Design review of a nanobody against ribonuclease VapC

The starting design was a 121-residue nanobody that sat against a mostly helical face of the bacterial ribonuclease VapC.

Target sequence: MIVDTSAIMAILLDEPERPSFVAMLAQTTLPRISAGSWIELAAVQGRGNRDFRHALERLVTEFGLRVEPVSTEQARIGAEAYRTYGQGSGHRARLNFGDCFAYALARESAEPLLFKGDDFGHTDVRAA

Starting nanobody: QVQLVETGGGSVQAGDSLTLSCAASERTDSLILMGWYRQVPGKEREPVAALITEDGKENYADSVEGRFTISRDNAKNTMYLRMSSLKPEDTAVYYCAAVYDGRGGLLGLYWGQGTQVTVSS

Every structure and binding outcome here is a computed prediction, with no measurement behind it. Numbering runs sequentially along each chain and follows no antibody scheme.

In CDR1, Ile32 rested on target Pro19 and Val22, and Leu33 on target Ala23 and Gln27. From CDR2, Ala50 touched that glutamine and Asn59 hydrogen-bonded to it, while framework Tyr37 bonded to the backbone of target Ala26. In CDR3, Val99 and Leu107 met target Phe63, with Leu107 also reaching target Val22 and making a backbone hydrogen bond with target Arg58. Binder Leu109 lay against target Glu62 and made another backbone hydrogen bond there. Binder Asp101 formed a salt bridge with target Arg18, close to the like charge of target Asp14.

Trial 1. What happened to predicted binding with Ile52→Thr and Leu107→Lys was that it went down. Ile52 had only grazed target Ala23 and Gln27, whereas Leu107 had covered target Val22 and Phe63. A charged lysine probably suited that nonpolar patch poorly, but the variant could not be placed reliably on the target. The starting design remained the incumbent.

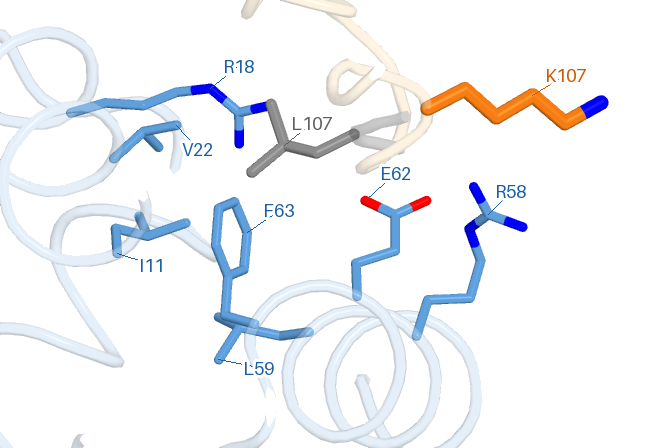
Leu107→Lys, with the old side chain in gray, the new one in orange, and target residues including Val22, Arg58 and Phe63 in blue. In every panel, a dashed line is a polar contact in that particular model; the text counts only contacts that most of the models share.

Trial 2. Here Leu33→Phe and Ile52→Ser lowered predicted binding. Both original residues had faced target Ala23 and Gln27, and the new contacts were uncertain. As in trial 1, a small polar residue replaced Ile52, suggesting that its nonpolar bulk mattered despite its light contact. Neither swap was kept.

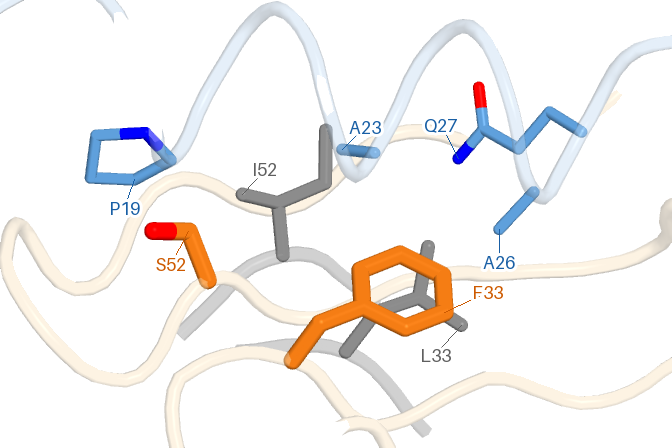
Leu33→Phe and Ile52→Ser beside target Pro19, Ala23, Ala26 and Gln27.

Trial 3. What Ala50→Gly, Asp101→Thr and Gly105→Arg produced was weaker predicted binding. The swaps removed the methyl group that met target Gln27 and the charge that paired with target Arg18, and put arginine at a position with no steady contact. No dependable pose emerged, so losing the salt bridge was only one plausible cause. The incumbent stood.

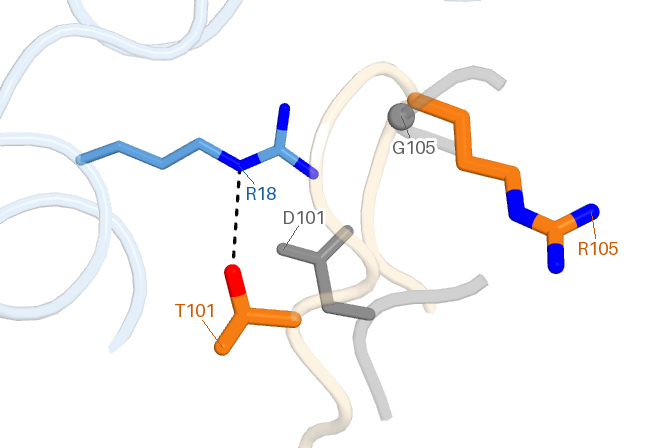
Gly105→Arg and Asp101→Thr with target Arg18.

Trial 4. With Leu33→Ile, Ala50→Gly and Leu107→Asn, predicted binding went down sharply. The first two swaps altered side chains that had met target Gln27, and the third put a polar amide where leucine had covered target Val22 and Phe63. Poorer nonpolar packing was a likely cost, although the variant's placement was uncertain. It was dropped.

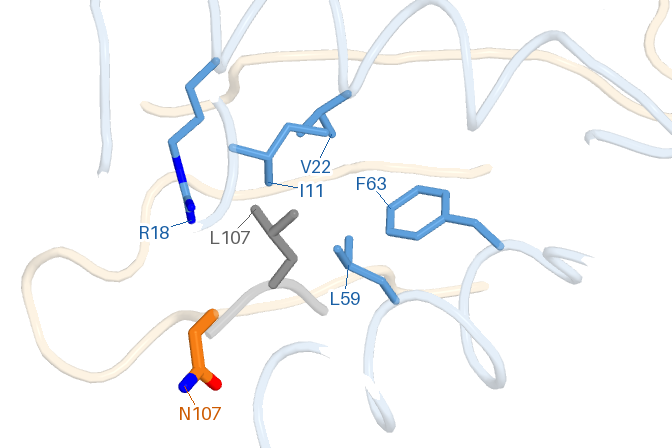
Leu107→Asn, with the variant laid onto the earlier design's pose, near target residues including Val22, Leu59 and Phe63.

Trial 5. Here Leu33→Phe, Thr53→Val and Gly104→Asp raised predicted binding. Phe33 kept the contacts with target Ala23 and Gln27 and added Ala26, while positions 53 and 104 had no steady contact before or after. Binder Ile52 gained target Pro19 and binder Val99 gained target Val22, though binder Asn59 lost its hydrogen bond. A broad ring covering small alanines plausibly helped, which would point to Ser52 as the liability in trial 2, but neither effect was isolated. This variant became the incumbent.

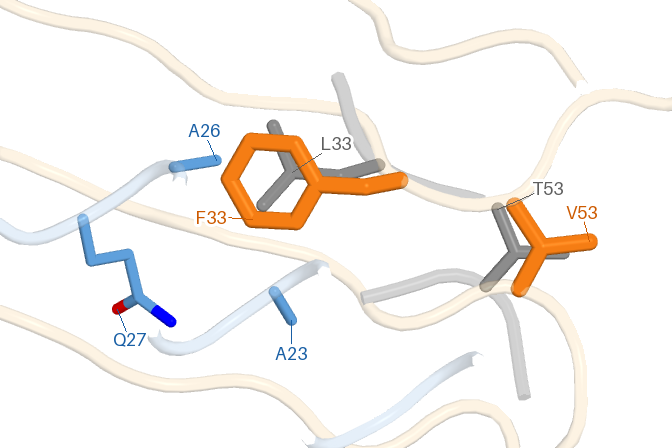
Leu33→Phe and Thr53→Val with target Ala23, Ala26 and Gln27.

Trial 6. What Ala50→Lys, Glu54→Ser and Leu106→Val produced was much weaker modelled binding. In the incumbent, these binder positions had met target Gln27, target Pro19, and target His54 and Ala55, respectively. Lysine may have crowded a site suited to alanine, and valine may have lacked leucine's reach, but there was no trustworthy pose to check against. The set was discarded.

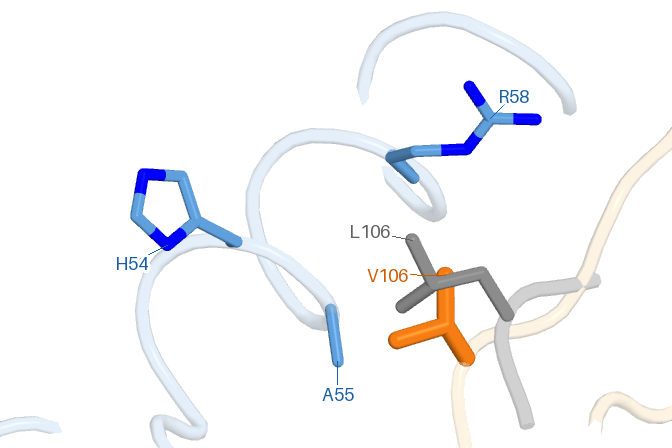
Leu106→Val beside target His54, Ala55 and Arg58.

Trial 7. What happened to computed binding with Asn59→Leu and Gly105→Asp was that it fell steeply. Binder Asn59 had only brushed target Gln27, but Gly105 had made a backbone hydrogen bond with target Arg18. Although aspartate might be expected to suit a nearby arginine, the variant had no convincing placement. The loop may have needed glycine's small size or flexibility. The incumbent stayed.

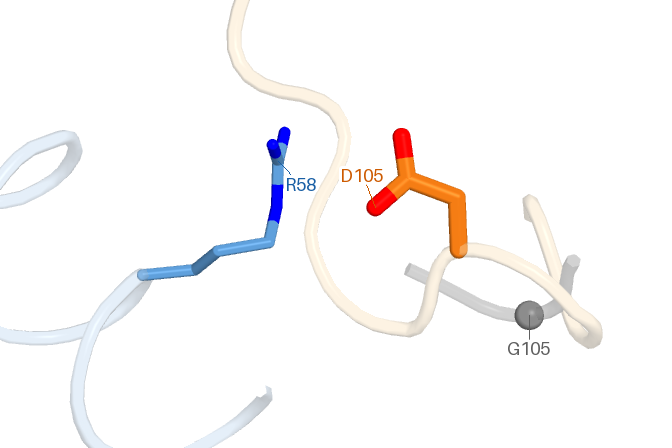
Gly105→Asp with target Arg58.

Trial 8. Here Asn59→Asp, Leu106→Gly and Leu109→Pro greatly lowered predicted binding. Glycine removed the side chain that had rested on target His54 and Ala55. Leu109 had lain against target Glu62 and Phe63, and proline, which is rigid and lacks an amide hydrogen, may have broken its backbone bond with Glu62. These seemed likelier causes than the lightly engaged binder position 59, though the new contacts were unresolved. Nothing was carried forward.

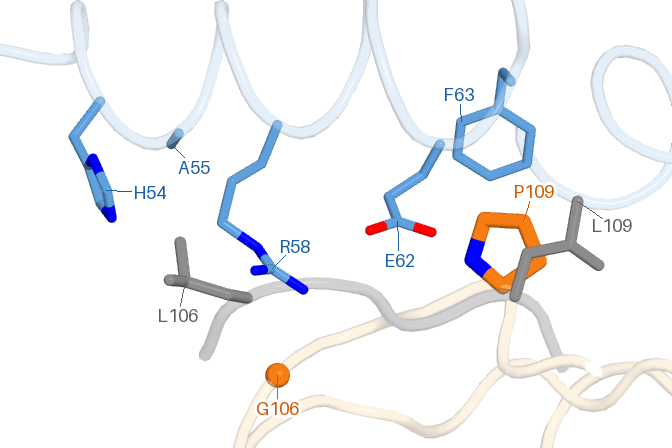
Leu109→Pro and Leu106→Gly with target His54, Ala55, Arg58, Glu62 and Phe63.

Trial 9. What Thr28→Ser and Gly102→Leu produced was tighter predicted binding. Binder position 28 had no steady contact either way, and Leu102 gained only a glancing one with target Arg58. Binder Gly105 also lost its hydrogen bond with target Arg18, so the contacts did not explain the gain. Both swaps entered the incumbent.

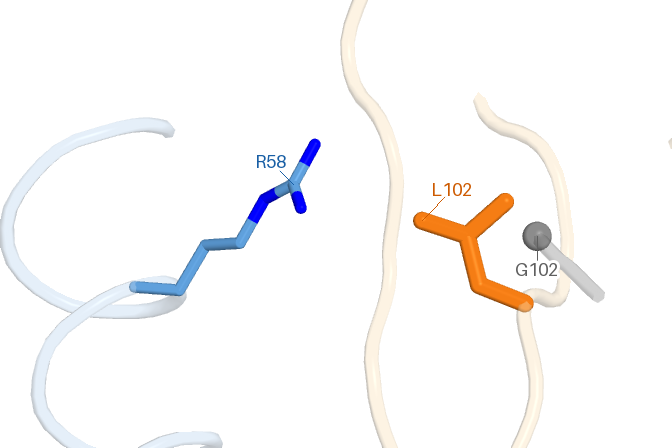
Gly102→Leu beside target Arg58.

Trial 10. With Glu54→Ser and Arg103→Gly, modelled binding went up. Ser54 only skimmed target Pro19, where glutamate had packed, position 103 still had no steady contact, and binder Leu107 lost target Val22. Again the contacts offered no explanation. Both swaps were kept, and the result suggested that Ser54 had not been the main problem in trial 6.

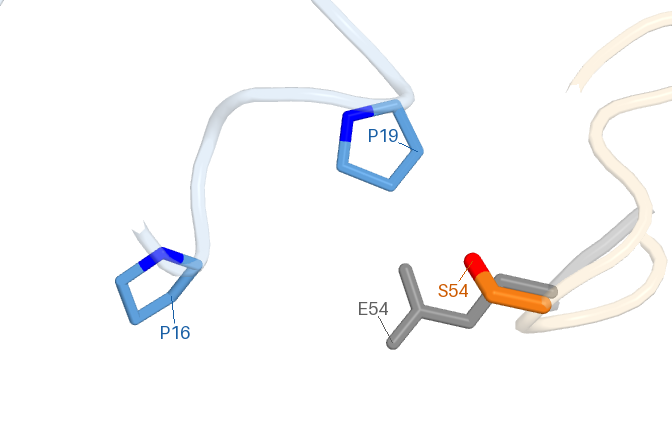
Glu54→Ser beside target Pro16 and Pro19.

Trial 11. Here Phe33→Leu and Ser54→Glu, both reversions, lowered predicted binding. Leu33 held target Ala23 but gave up Ala26 and Gln27, while Glu54 touched target Pro19 as lightly as serine had. Binder Leu107 regained target Val22, and binder Leu109 lost target Phe63. The smaller footprint supported the case for a ring at position 33 without proving it. The incumbent was retained.

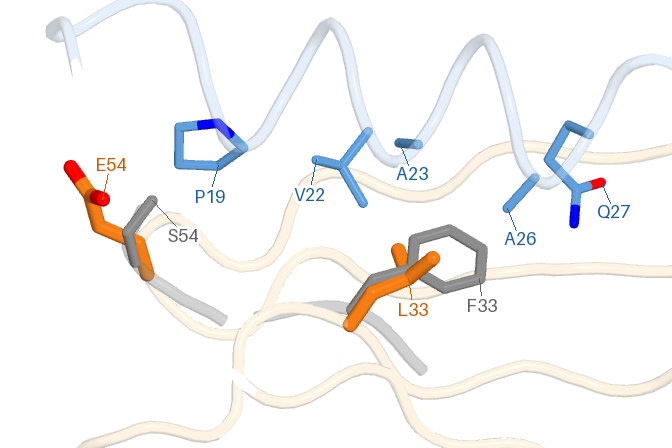
Phe33→Leu and Ser54→Glu with target Pro19, Val22, Ala23, Ala26 and Gln27.

Trial 12. What Phe33→Tyr and Gly108→Ser produced was essentially unaltered predicted binding. Tyrosine covered target Ala23, Ala26 and Gln27 as phenylalanine had, suggesting that either ring could serve. Ser108 hydrogen-bonded to target Arg58, which glycine had only grazed, yet the pair brought no clear net benefit. The incumbent did not change.

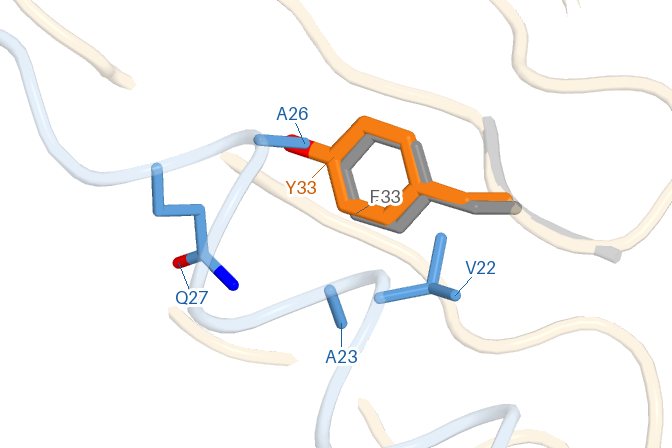
Phe33→Tyr beside target Val22, Ala23, Ala26 and Gln27.

Trial 13. What happened to predicted binding with Ser54→Asn and Gly105→Thr was that it dropped sharply. Gly105 had sat in light contact with target Leu12, Arg18, Arg50, Phe52 and Ala55. Threonine pressed on target Phe52, Asn54 settled on target Pro19, and binder Leu107 regained target Val22. However, binder Ile52 lost target Ser20 and binder Leu106 lost target Arg58. Added bulk in a confined spot may have shifted the loops. Both swaps were rejected.

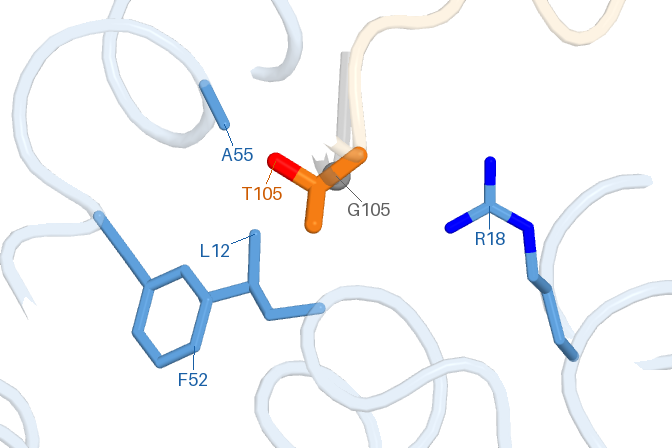
Gly105→Thr among target Leu12, Arg18, Phe52 and Ala55.

Trial 14. Here Asp101→Ser and Leu107→Glu greatly lowered computed binding. Serine could not preserve the salt bridge with target Arg18, and glutamate put a charge where leucine had met target Phe63. No reliable pose was found, and either swap could have been responsible, as both positions had featured in earlier losses. The incumbent held.

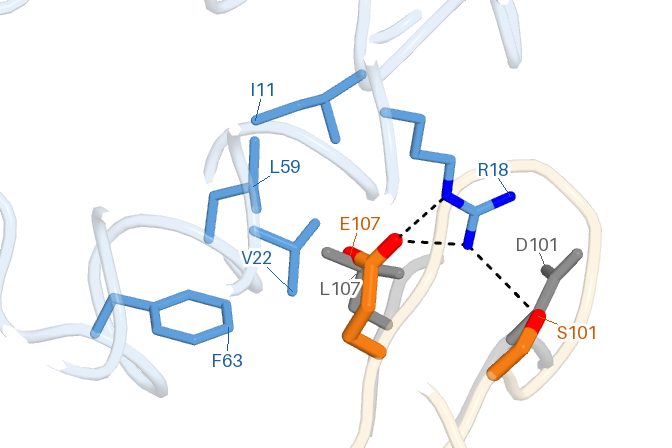
Leu107→Glu and Asp101→Ser with target residues including Arg18, Val22 and Phe63.

Trial 15. What Ile32→Trp, Ser54→Gln and Gly105→Ala produced was far weaker predicted binding. Trp32 kept target Pro19 but traded Val22 for Arg18, Gln54 leaned on target Pro19, and Ala105 met target Leu12 and Phe52. Binder Leu107 regained target Val22, but binder Ile52 lost target Pro19 and Ser20. The larger side chains may have made their contacts at the expense of the overall fit. None was adopted.

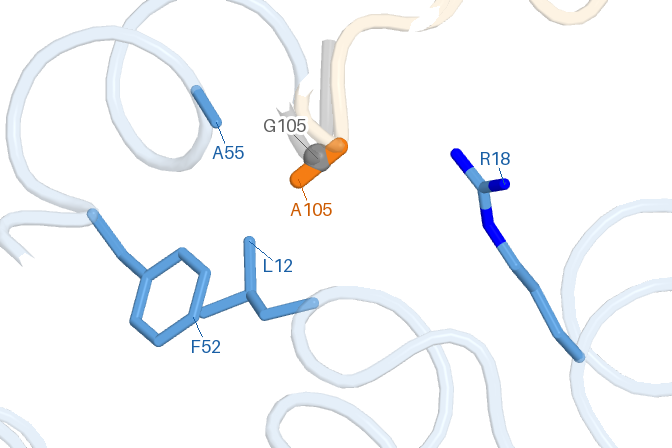
Gly105→Ala among target Leu12, Arg18, Phe52 and Ala55.

The best design was the incumbent from trial 10, carrying Thr28→Ser, Leu33→Phe, Thr53→Val, Glu54→Ser, Gly102→Leu, Arg103→Gly and Gly104→Asp. It was predicted to bind far better than the start, with a confidently modelled interface.

Final nanobody: QVQLVETGGGSVQAGDSLTLSCAASERSDSLIFMGWYRQVPGKEREPVAALIVSDGKENYADSVEGRFTISRDNAKNTMYLRMSSLKPEDTAVYYCAAVYDLGDGLLGLYWGQGTQVTVSS

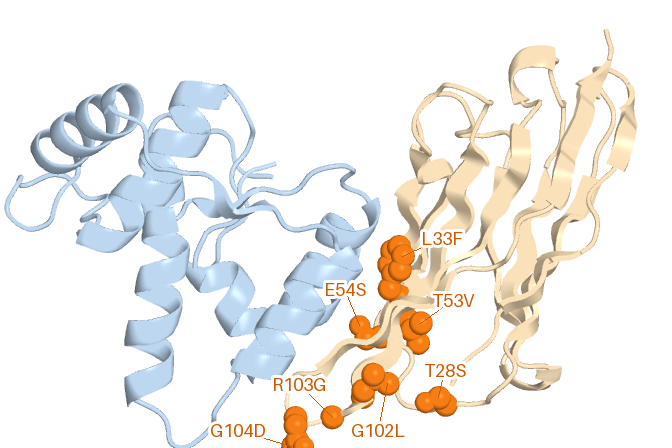
The whole final complex, with the target in pale blue, the binder in pale orange, and side chains that differ from the start as orange spheres.

The predictions favored nonpolar coverage of two helical stretches of the target. Along target Pro19 to Gln27, that meant aliphatic Ile32 and Ile52, an aromatic ring at binder position 33 and a small Ala50, supported by framework Pro47 and the Tyr37 hydrogen bond. Along target His54 to Phe63, it meant binder Val99, Leu106, Leu107 and Leu109, with the backbone bond to target Glu62 intact. They also favored an acidic Asp101 opposite target Arg18 and glycine at binder position 105.

Because swaps always came in groups, the cautions are inferences. The predictions disfavored polar or charged residues at binder position 107, small polar ones at 52, replacing Ala50 or Asp101, shortening Leu106, proline at 109, and every side chain tried at 105, even those that made new contacts.